# Redesigning a minibinder against a Bdellovibrionales acetyltransferase

The target was an acetyltransferase from Bdellovibrionales.

Target sequence: MTTEYEFKTITTTDTLPIRQRVLKPHLRAEECVNPGDDLPTTFHFGLFISGNLVSVATFIQESHPAFSAGYPYRLRGMATDDSYRGQGLGQKLVRFGVEELKSRRCDLVWFNARIKAFPFYERLGFSFYGPLFDIKDIGPHKTMYKHLIPR

Starting binder sequence: QEEYDYFEEFRYFRRQFRREYRRMERRRGLIDDALFDALRALLEAFEELVDDPDASLEALAYAFRDFYYTLEEAAGEAGIELDGFYYDAQ

This is the structural model for those sequences.
């Protein structure tokens, strides 16, 4: 059988329940906002299976001091529903989001990744920058990035 | 100053990796011999680092990554989907 995926631009509000369940189960959903979620340049993307939102990713226009870019975007709030993990859905969603941003002049995507996510983002073609550093209450991260050629 | 307790997280990863390794072992006949030998050696190397109080965090992180890549390849040969981990980005 073929699983049918549907990719959509979604709202901040749409992201909050899955962010809460997957990333911050100890908080209320409305507390799961990220800085810049409501900026007019921000894109939230969702992947749907049979009408259910199962994976979310947020791209916020934000520079990083180590990189020179005209239209840099930061990836945040990447979450895939536990029942759907192991199917490459997160990879499909990030690829979709990167391609959408390239059509909008994006020339850099960057973020900070936990150690357990290193293989996931390396497979997507992101590179490491700098040393491991600690993010309070979340643990060690590395900055990862990918320069893009916009369309 | 304040430091995250890496040992608890890596002990959790060790338990998960042992579980997945046993799944591969039960399907050994579907997996290339050299690939399975590499998987076993990488698990042993990871576990030695987890048990070494002087191991650097960077060494642990790369050992985690190397095992996970090899595990994914072995799982592909065995026809198994791995459970996966969070892919959060900050």

All structures and binding effects described here were predicted by computation, not measured in a laboratory.

## The C-terminal tail and the helical face

The first step gave the binder arginine in place of Glu2 and tryptophan in place of Tyr87. Glu2, in helix 1, had no lasting contact, while Tyr87, in the tail, rested on target Phe120 and made a backbone hydrogen bond with Tyr121. With these changes, predicted binding weakened. No reliable bound structure emerged, perhaps because the indole was too bulky, and the starting design remained the parent sequence.

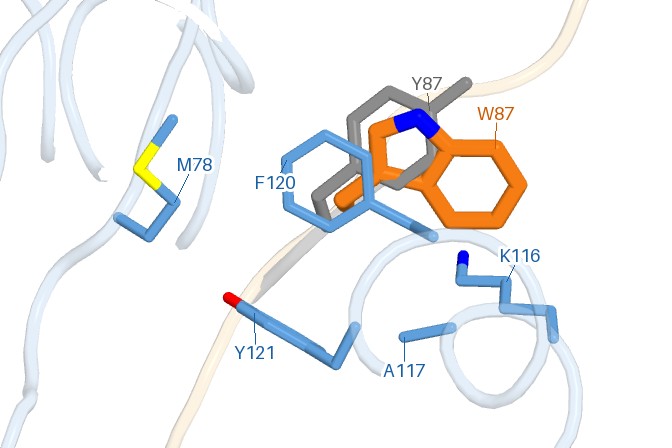
Tryptophan (orange) in place of binder Tyr87 (gray), with target residues (blue) including Phe120 and Tyr121. Dashes in these pictures mark polar contacts in a single prediction; some don't hold up in repeat predictions, and the text doesn't count them.

Next came tryptophan in place of Phe64, which lay against target Ile115 and Lys116 from helix 3, and methionine in place of Asp88, which touched target Leu23. The modelled complex was likely looser than with the parent sequence. Its geometry was uncertain, and either the larger ring or the lost charge could have been responsible.

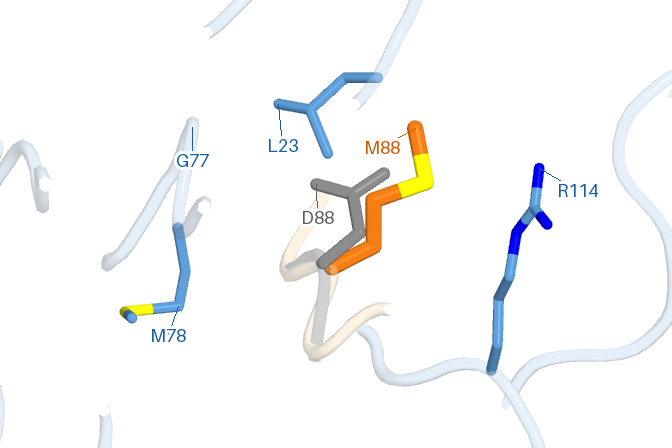
Methionine in place of binder Asp88, near target Leu23 and Arg114.

Phenylalanine in place of Tyr87, the neighbour of target Phe120, was paired with arginine in place of Gln90. This terminal glutamine hydrogen-bonded to target Arg74, Arg76 and Asn112, largely through backbone atoms, and nestled against Ile135 and His141. Carrying both changes, the binder formed a weaker predicted interaction than the parent sequence. It could not be placed reliably; a long cation may have been unwelcome among the target's arginines.

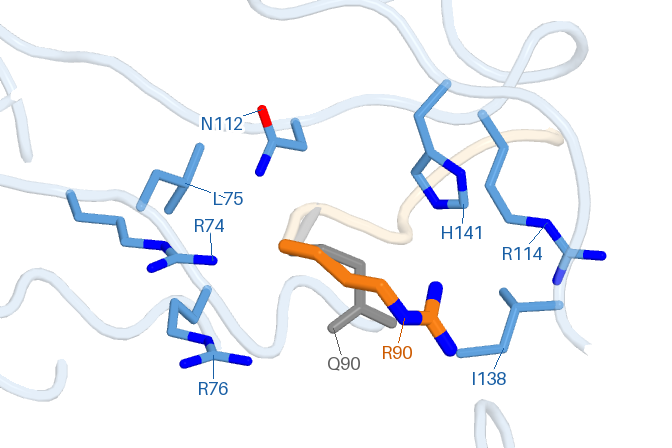
Arginine in place of binder Gln90, near target Arg74, Arg76 and Asn112.

The following step put glutamate in place of Arg65, the helix 3 salt-bridge partner of target Glu122, and aspartate in place of Glu81, a loop residue that grazed target Gly86. Our model suggested that this hindered recognition. No clear binding mode remained, plausibly because an attractive charge pair had become repulsive.

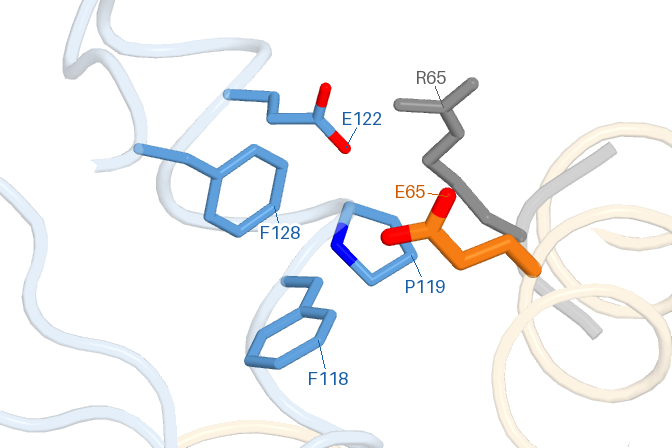
Glutamate in place of binder Arg65, near target Phe118 and Glu122.

In the tail, phenylalanine in place of Tyr86 accompanied methionine in place of Gln90. The tyrosine had leaned on target Val22 and Arg85, and the glutamine had bonded to target Arg76 and its neighbours. Should these changes be made, the prediction ran, recognition would deteriorate. The contacts were unresolved, though both changes removed hydrogen-bonding groups that this polar region may need.

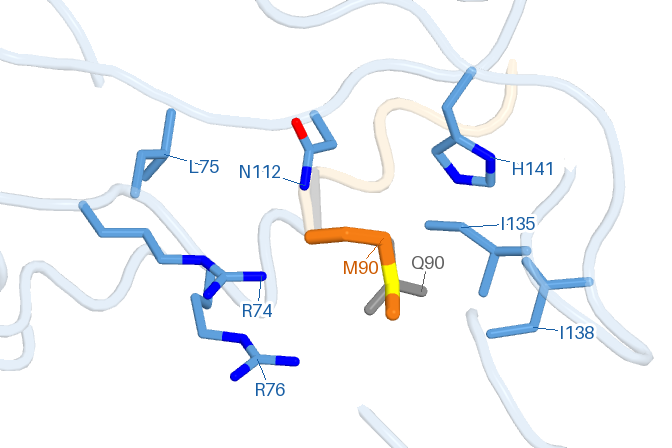
Methionine in place of binder Gln90, near target Arg76, Asn112 and Ile135.

Another step introduced glutamate in place of Asp83, which brushed target Arg85, and phenylalanine in place of Ala89, which fitted against target Leu75 and Phe111 and bonded backbone to backbone with Gly77. The expected effect was weaker binding. No dependable arrangement was found, and the ring may have overfilled a space suited to a methyl group.

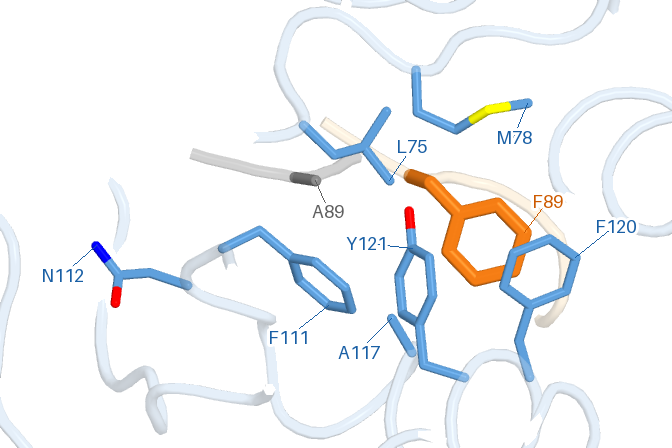
Phenylalanine in place of binder Ala89, overlaid on the parent's pose near target Leu75 and Phe111.

## Helices 1 and 3

Lysine in place of Tyr6, which covered target Pro140, was combined with tyrosine in place of Arg65, the partner of target Glu122. With this pair, computed binding weakened. The binder's position was again uncertain. Both replacements of Arg65 had removed its positive charge, suggesting that the salt bridge mattered, although neither was tested alone.

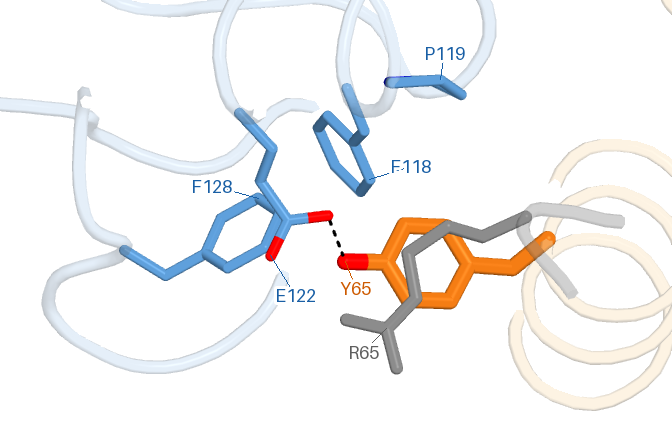
Tyrosine in place of binder Arg65, near target Pro119 and Glu122.

The binder then received tyrosine in place of Phe13, which lay along target Lys116, and valine in place of Leu57, which met target Leu132 and Pro140. The modelled complex was likely no different in strength from that of the parent sequence, which was retained. Tyr13 still touched target Lys116, while the shorter Val57 reached only Pro140, and binder Glu58 lost its salt bridge to target Lys142. These losses were apparently minor or offset.

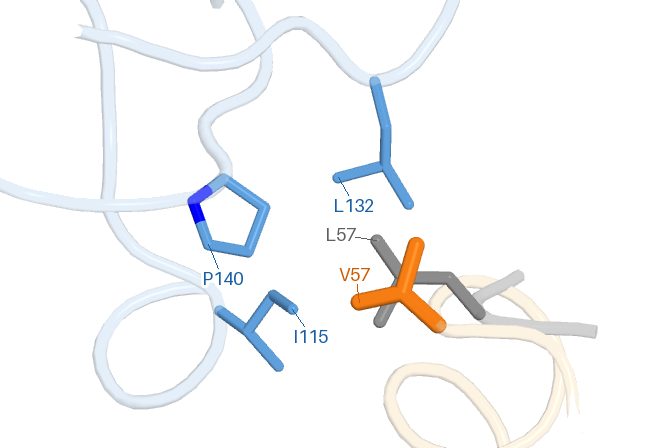
Valine in place of binder Leu57, near target Leu132 and Pro140.

Aspartate in place of Leu57, at the same nonpolar patch, came with proline in place of Leu82, a loop residue without a regular target partner. Carrying these changes, the binder formed a weaker predicted interaction than the parent sequence. No trustworthy structure resulted; burying a carboxylate or stiffening the loop could each have been costly.

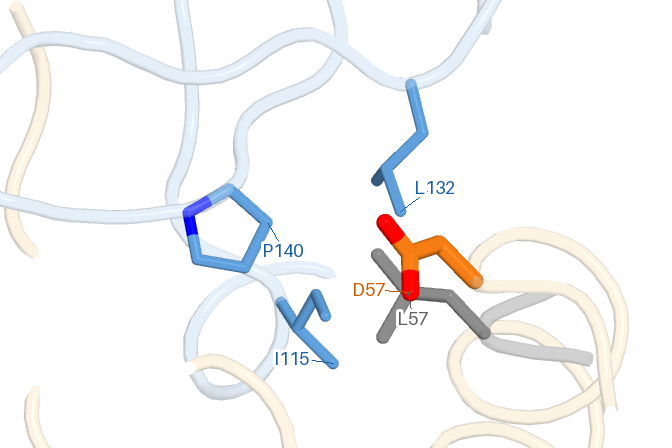
Aspartate in place of binder Leu57, near target Ile115, Leu132 and Pro140.

Farther along helix 3, phenylalanine in place of Tyr69 was joined by aspartate in place of Glu73. Tyr69 had contacted target Pro119 and Arg123 and hydrogen-bonded to Glu122, whereas Glu73 had no persistent contact. Our model suggested that the pair enhanced recognition, and this variant became the parent sequence. Phe69 lay against the same target residues, trading the bond to Glu122 for a backbone hydrogen bond with Arg123. Asp73 formed a salt bridge to that arginine, so closer engagement of target Arg123 probably explained the gain.

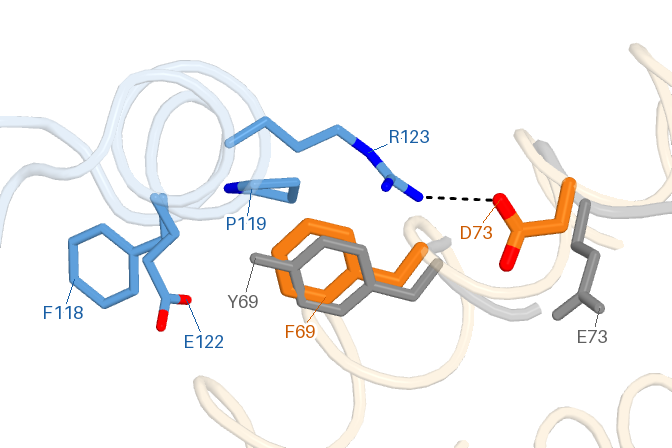
Phenylalanine in place of binder Tyr69 and aspartate in place of Glu73, near target Glu122 and Arg123.

## The loop, the end of helix 3 and the tail

The next step put aspartate in place of Glu20, a helix 1 residue without stable target contact, and arginine in place of Asp83, which only skimmed target Arg85. Should both be made, recognition was predicted to improve greatly, and both were carried into the parent sequence. Asp20 remained uninvolved. Arg83 formed a salt bridge with target Asp82, bonded backbone to backbone with Gly86, and lay against Arg85 despite their like charges. Binder Tyr86 gained hydrogen bonds to target Asp82 and Arg85, and binder Glu72 settled against target Arg123. The contacts suggested a better anchored loop, though this step did not separate the two changes.

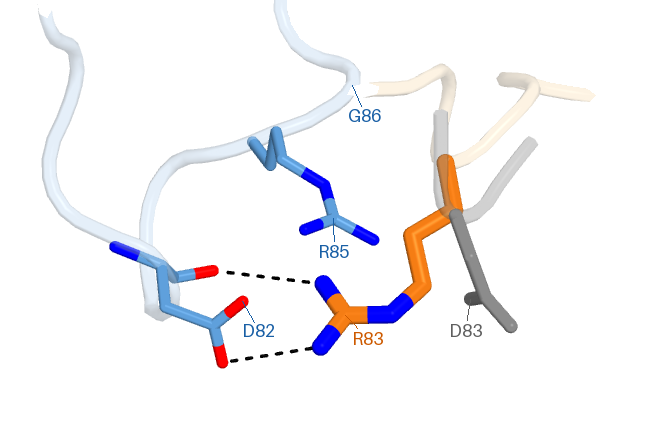
Arginine in place of binder Asp83, near target Asp82, Arg85 and Gly86.

Methionine in place of Glu9, previously without a firm contact, was tried with glutamine in place of Glu72, a salt-bridge partner of target Arg123. The likely effect, as computed, was much weaker binding. Met9 reached target Pro140, and Gln72 still touched and hydrogen-bonded to target Arg123. A neutral amide may have been a poor substitute for the ion pair.

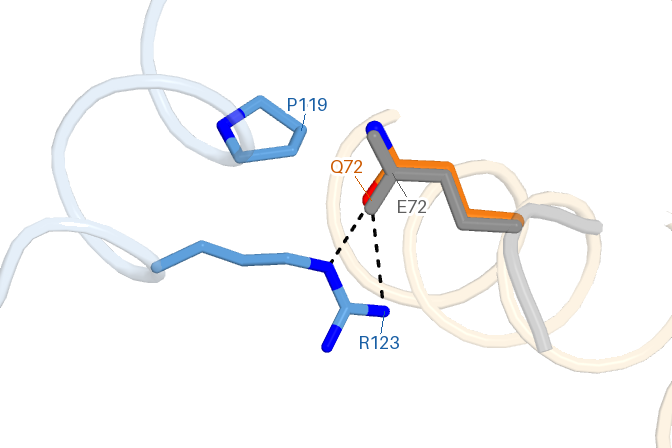
Glutamine in place of binder Glu72, near target Pro119 and Arg123.

Isoleucine in place of Ala61, which faced target Ile115 from helix 3, accompanied glutamine in place of Asp88, beside target Leu23. With these changes, predicted binding weakened sharply. Both contacts survived and Ile61 also reached target Phe118 and Leu132, but binder Tyr6 and Glu72 lost packing and Arg83 lost its salt bridge. The added bulk may have shifted the binder, trading local contact for losses elsewhere.

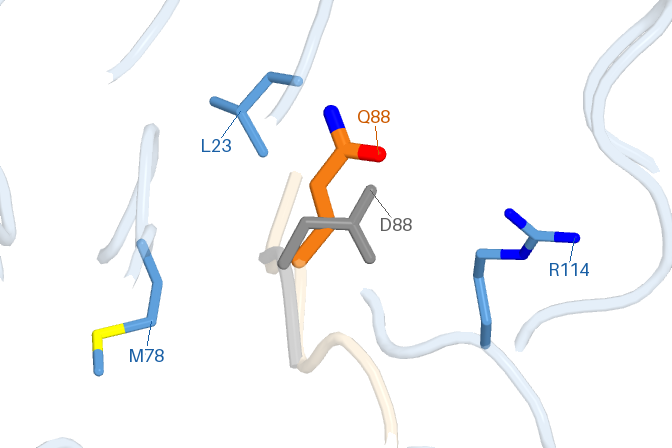
Glutamine in place of binder Asp88, near target Leu23 and Arg114.

Glutamine in place of Asp88, on target Leu23, was then paired with aspartate in place of Gln90, which held its hydrogen bonds and by now also touched target Ile138. The modelled complex was likely far looser than with the parent sequence. Gln88 kept its contact, but Asp90 scarcely reached its surroundings, binder Arg83 lost its salt bridge and packing, and Glu72 lost packing too. Aspartate was perhaps too short to secure the terminus.

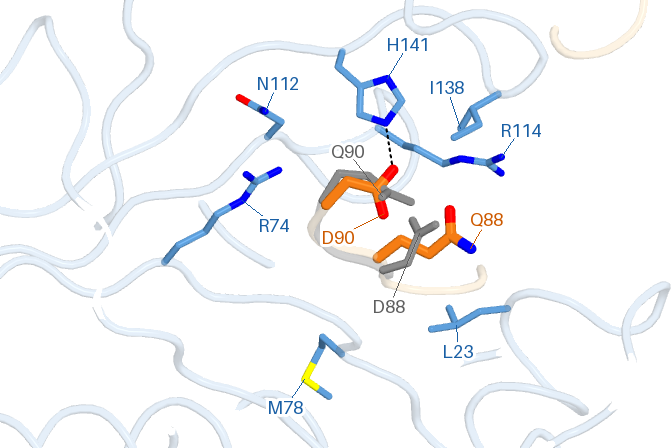
Aspartate in place of binder Gln90 and glutamine in place of Asp88, near target Leu23, Arg74 and Asn112.

Aspartate in place of Gln90, in that same polar site, was also tested with aspartate in place of Glu72, the partner of target Arg123. Carrying both, the binder formed a much weaker predicted interaction than the parent sequence. Asp72 preserved the old contacts, while Asp90 exchanged the glutamine's network for a salt bridge to target Arg76. Binder Phe69 lost its backbone hydrogen bond and Arg83 its salt bridge. The new ion pair apparently could not repay these losses.

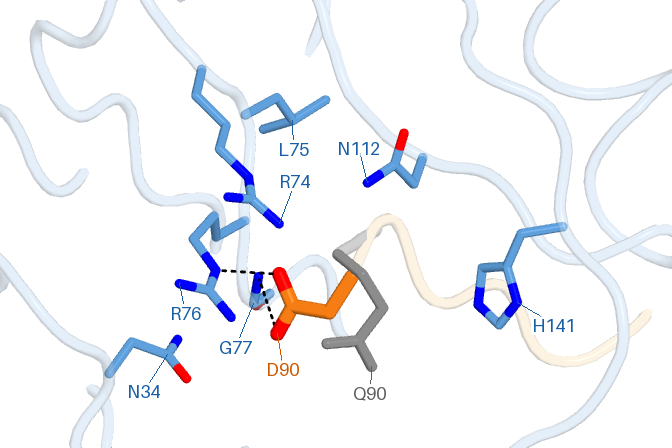
Aspartate in place of binder Gln90, near target Arg74, Arg76 and Asn112.

Asparagine in place of Tyr87, then resting on target Ala117 and Phe120, came with methionine in place of Ala89, against target Leu75 and Phe111. Our model suggested that this severely hindered recognition. Asn87 exchanged target Ala117 for Met78, and Met89 added contact with target Tyr121 and a backbone bond to Met78. Other contacts appeared, including a salt bridge from binder Glu9 to target Lys116, but binder Phe69, Glu72 and Asp73 each lost an interaction with target Arg123. Repacking the tail may have displaced helix 3.

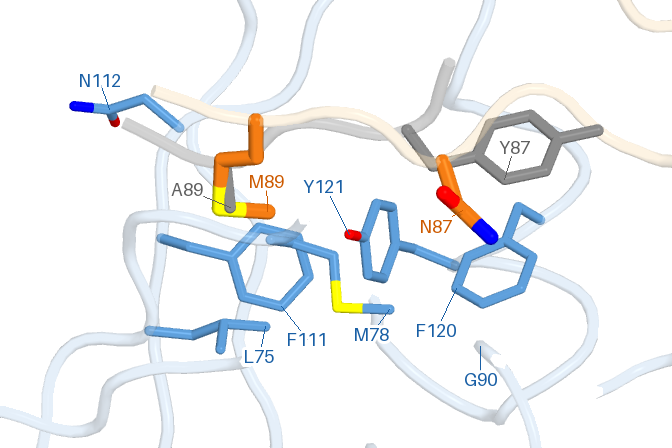
Methionine in place of binder Ala89 and asparagine in place of Tyr87, near target Met78, Phe111 and Phe120.

Aspartate in place of Glu72, beside target Arg123, was combined with alanine in place of Arg83, which engaged target Asp82, Arg85 and Gly86. Should these changes be made, recognition was expected to deteriorate greatly. Asp72 kept the salt bridge without the packing, and Ala83 made only glancing contact. This was consistent with Arg83 anchoring the loop, although the shorter acid may have contributed.

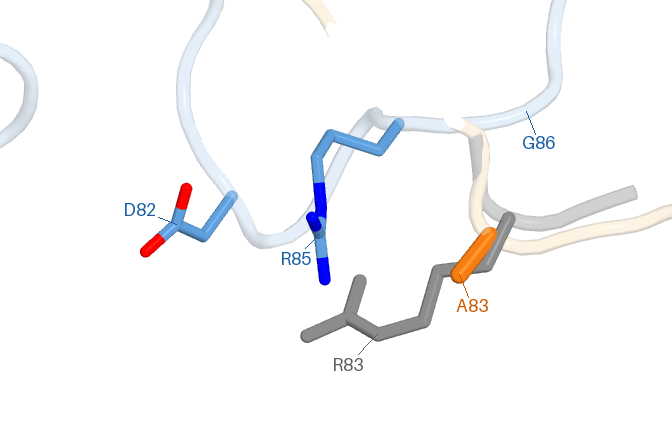
Alanine in place of binder Arg83, near target Asp82, Arg85 and Gly86.

## The interface as a whole

The best design carried Asp20, Phe69, Asp73 and Arg83, and was predicted, with a confidently modelled interface, to bind far better than the starting binder.

Final binder sequence: QEEYDYFEEFRYFRRQFRRDYRRMERRRGLIDDALFDALRALLEAFEELVDDPDASLEALAYAFRDFYFTLEDAAGEAGIELRGFYYDAQ

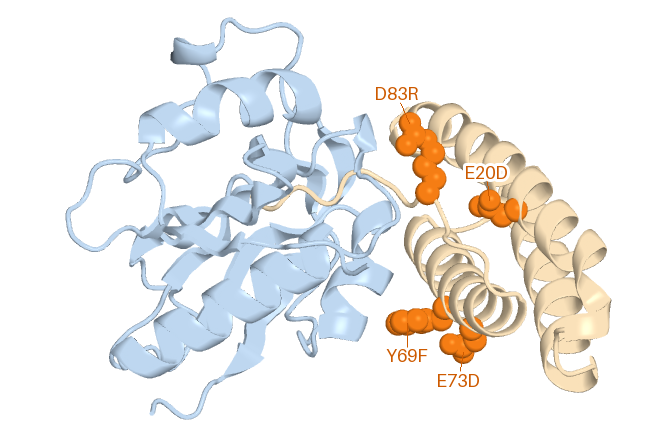
The final complex, with the target pale blue, the binder pale orange and side chains that differ from the start as orange spheres.

Because changes came in pairs, preferences at single positions remained inferences. On the binder's helices, the predictions favored nonpolar or aromatic side chains at 6, 10, 13, 57, 64, 68 and 69, and a small one at 61, covering the target around Ile115, Pro119 and Pro140. They also favored complementary charges, with binder Arg65 facing target Glu122, and binder Glu72 and Asp73 facing target Arg123.

In the loop and tail, they favored Arg83 and Tyr86 beside target Asp82 and Arg85, followed by the binder's aromatic Tyr87, acidic Asp88, small Ala89 and hydrogen-bonding Gln90. They disfavored variants that added bulk at 61, 64 or 89, placed an acid at 57, lost the charge at 65, 72 or 83, shortened Glu72, or replaced any residue from 86 to 90.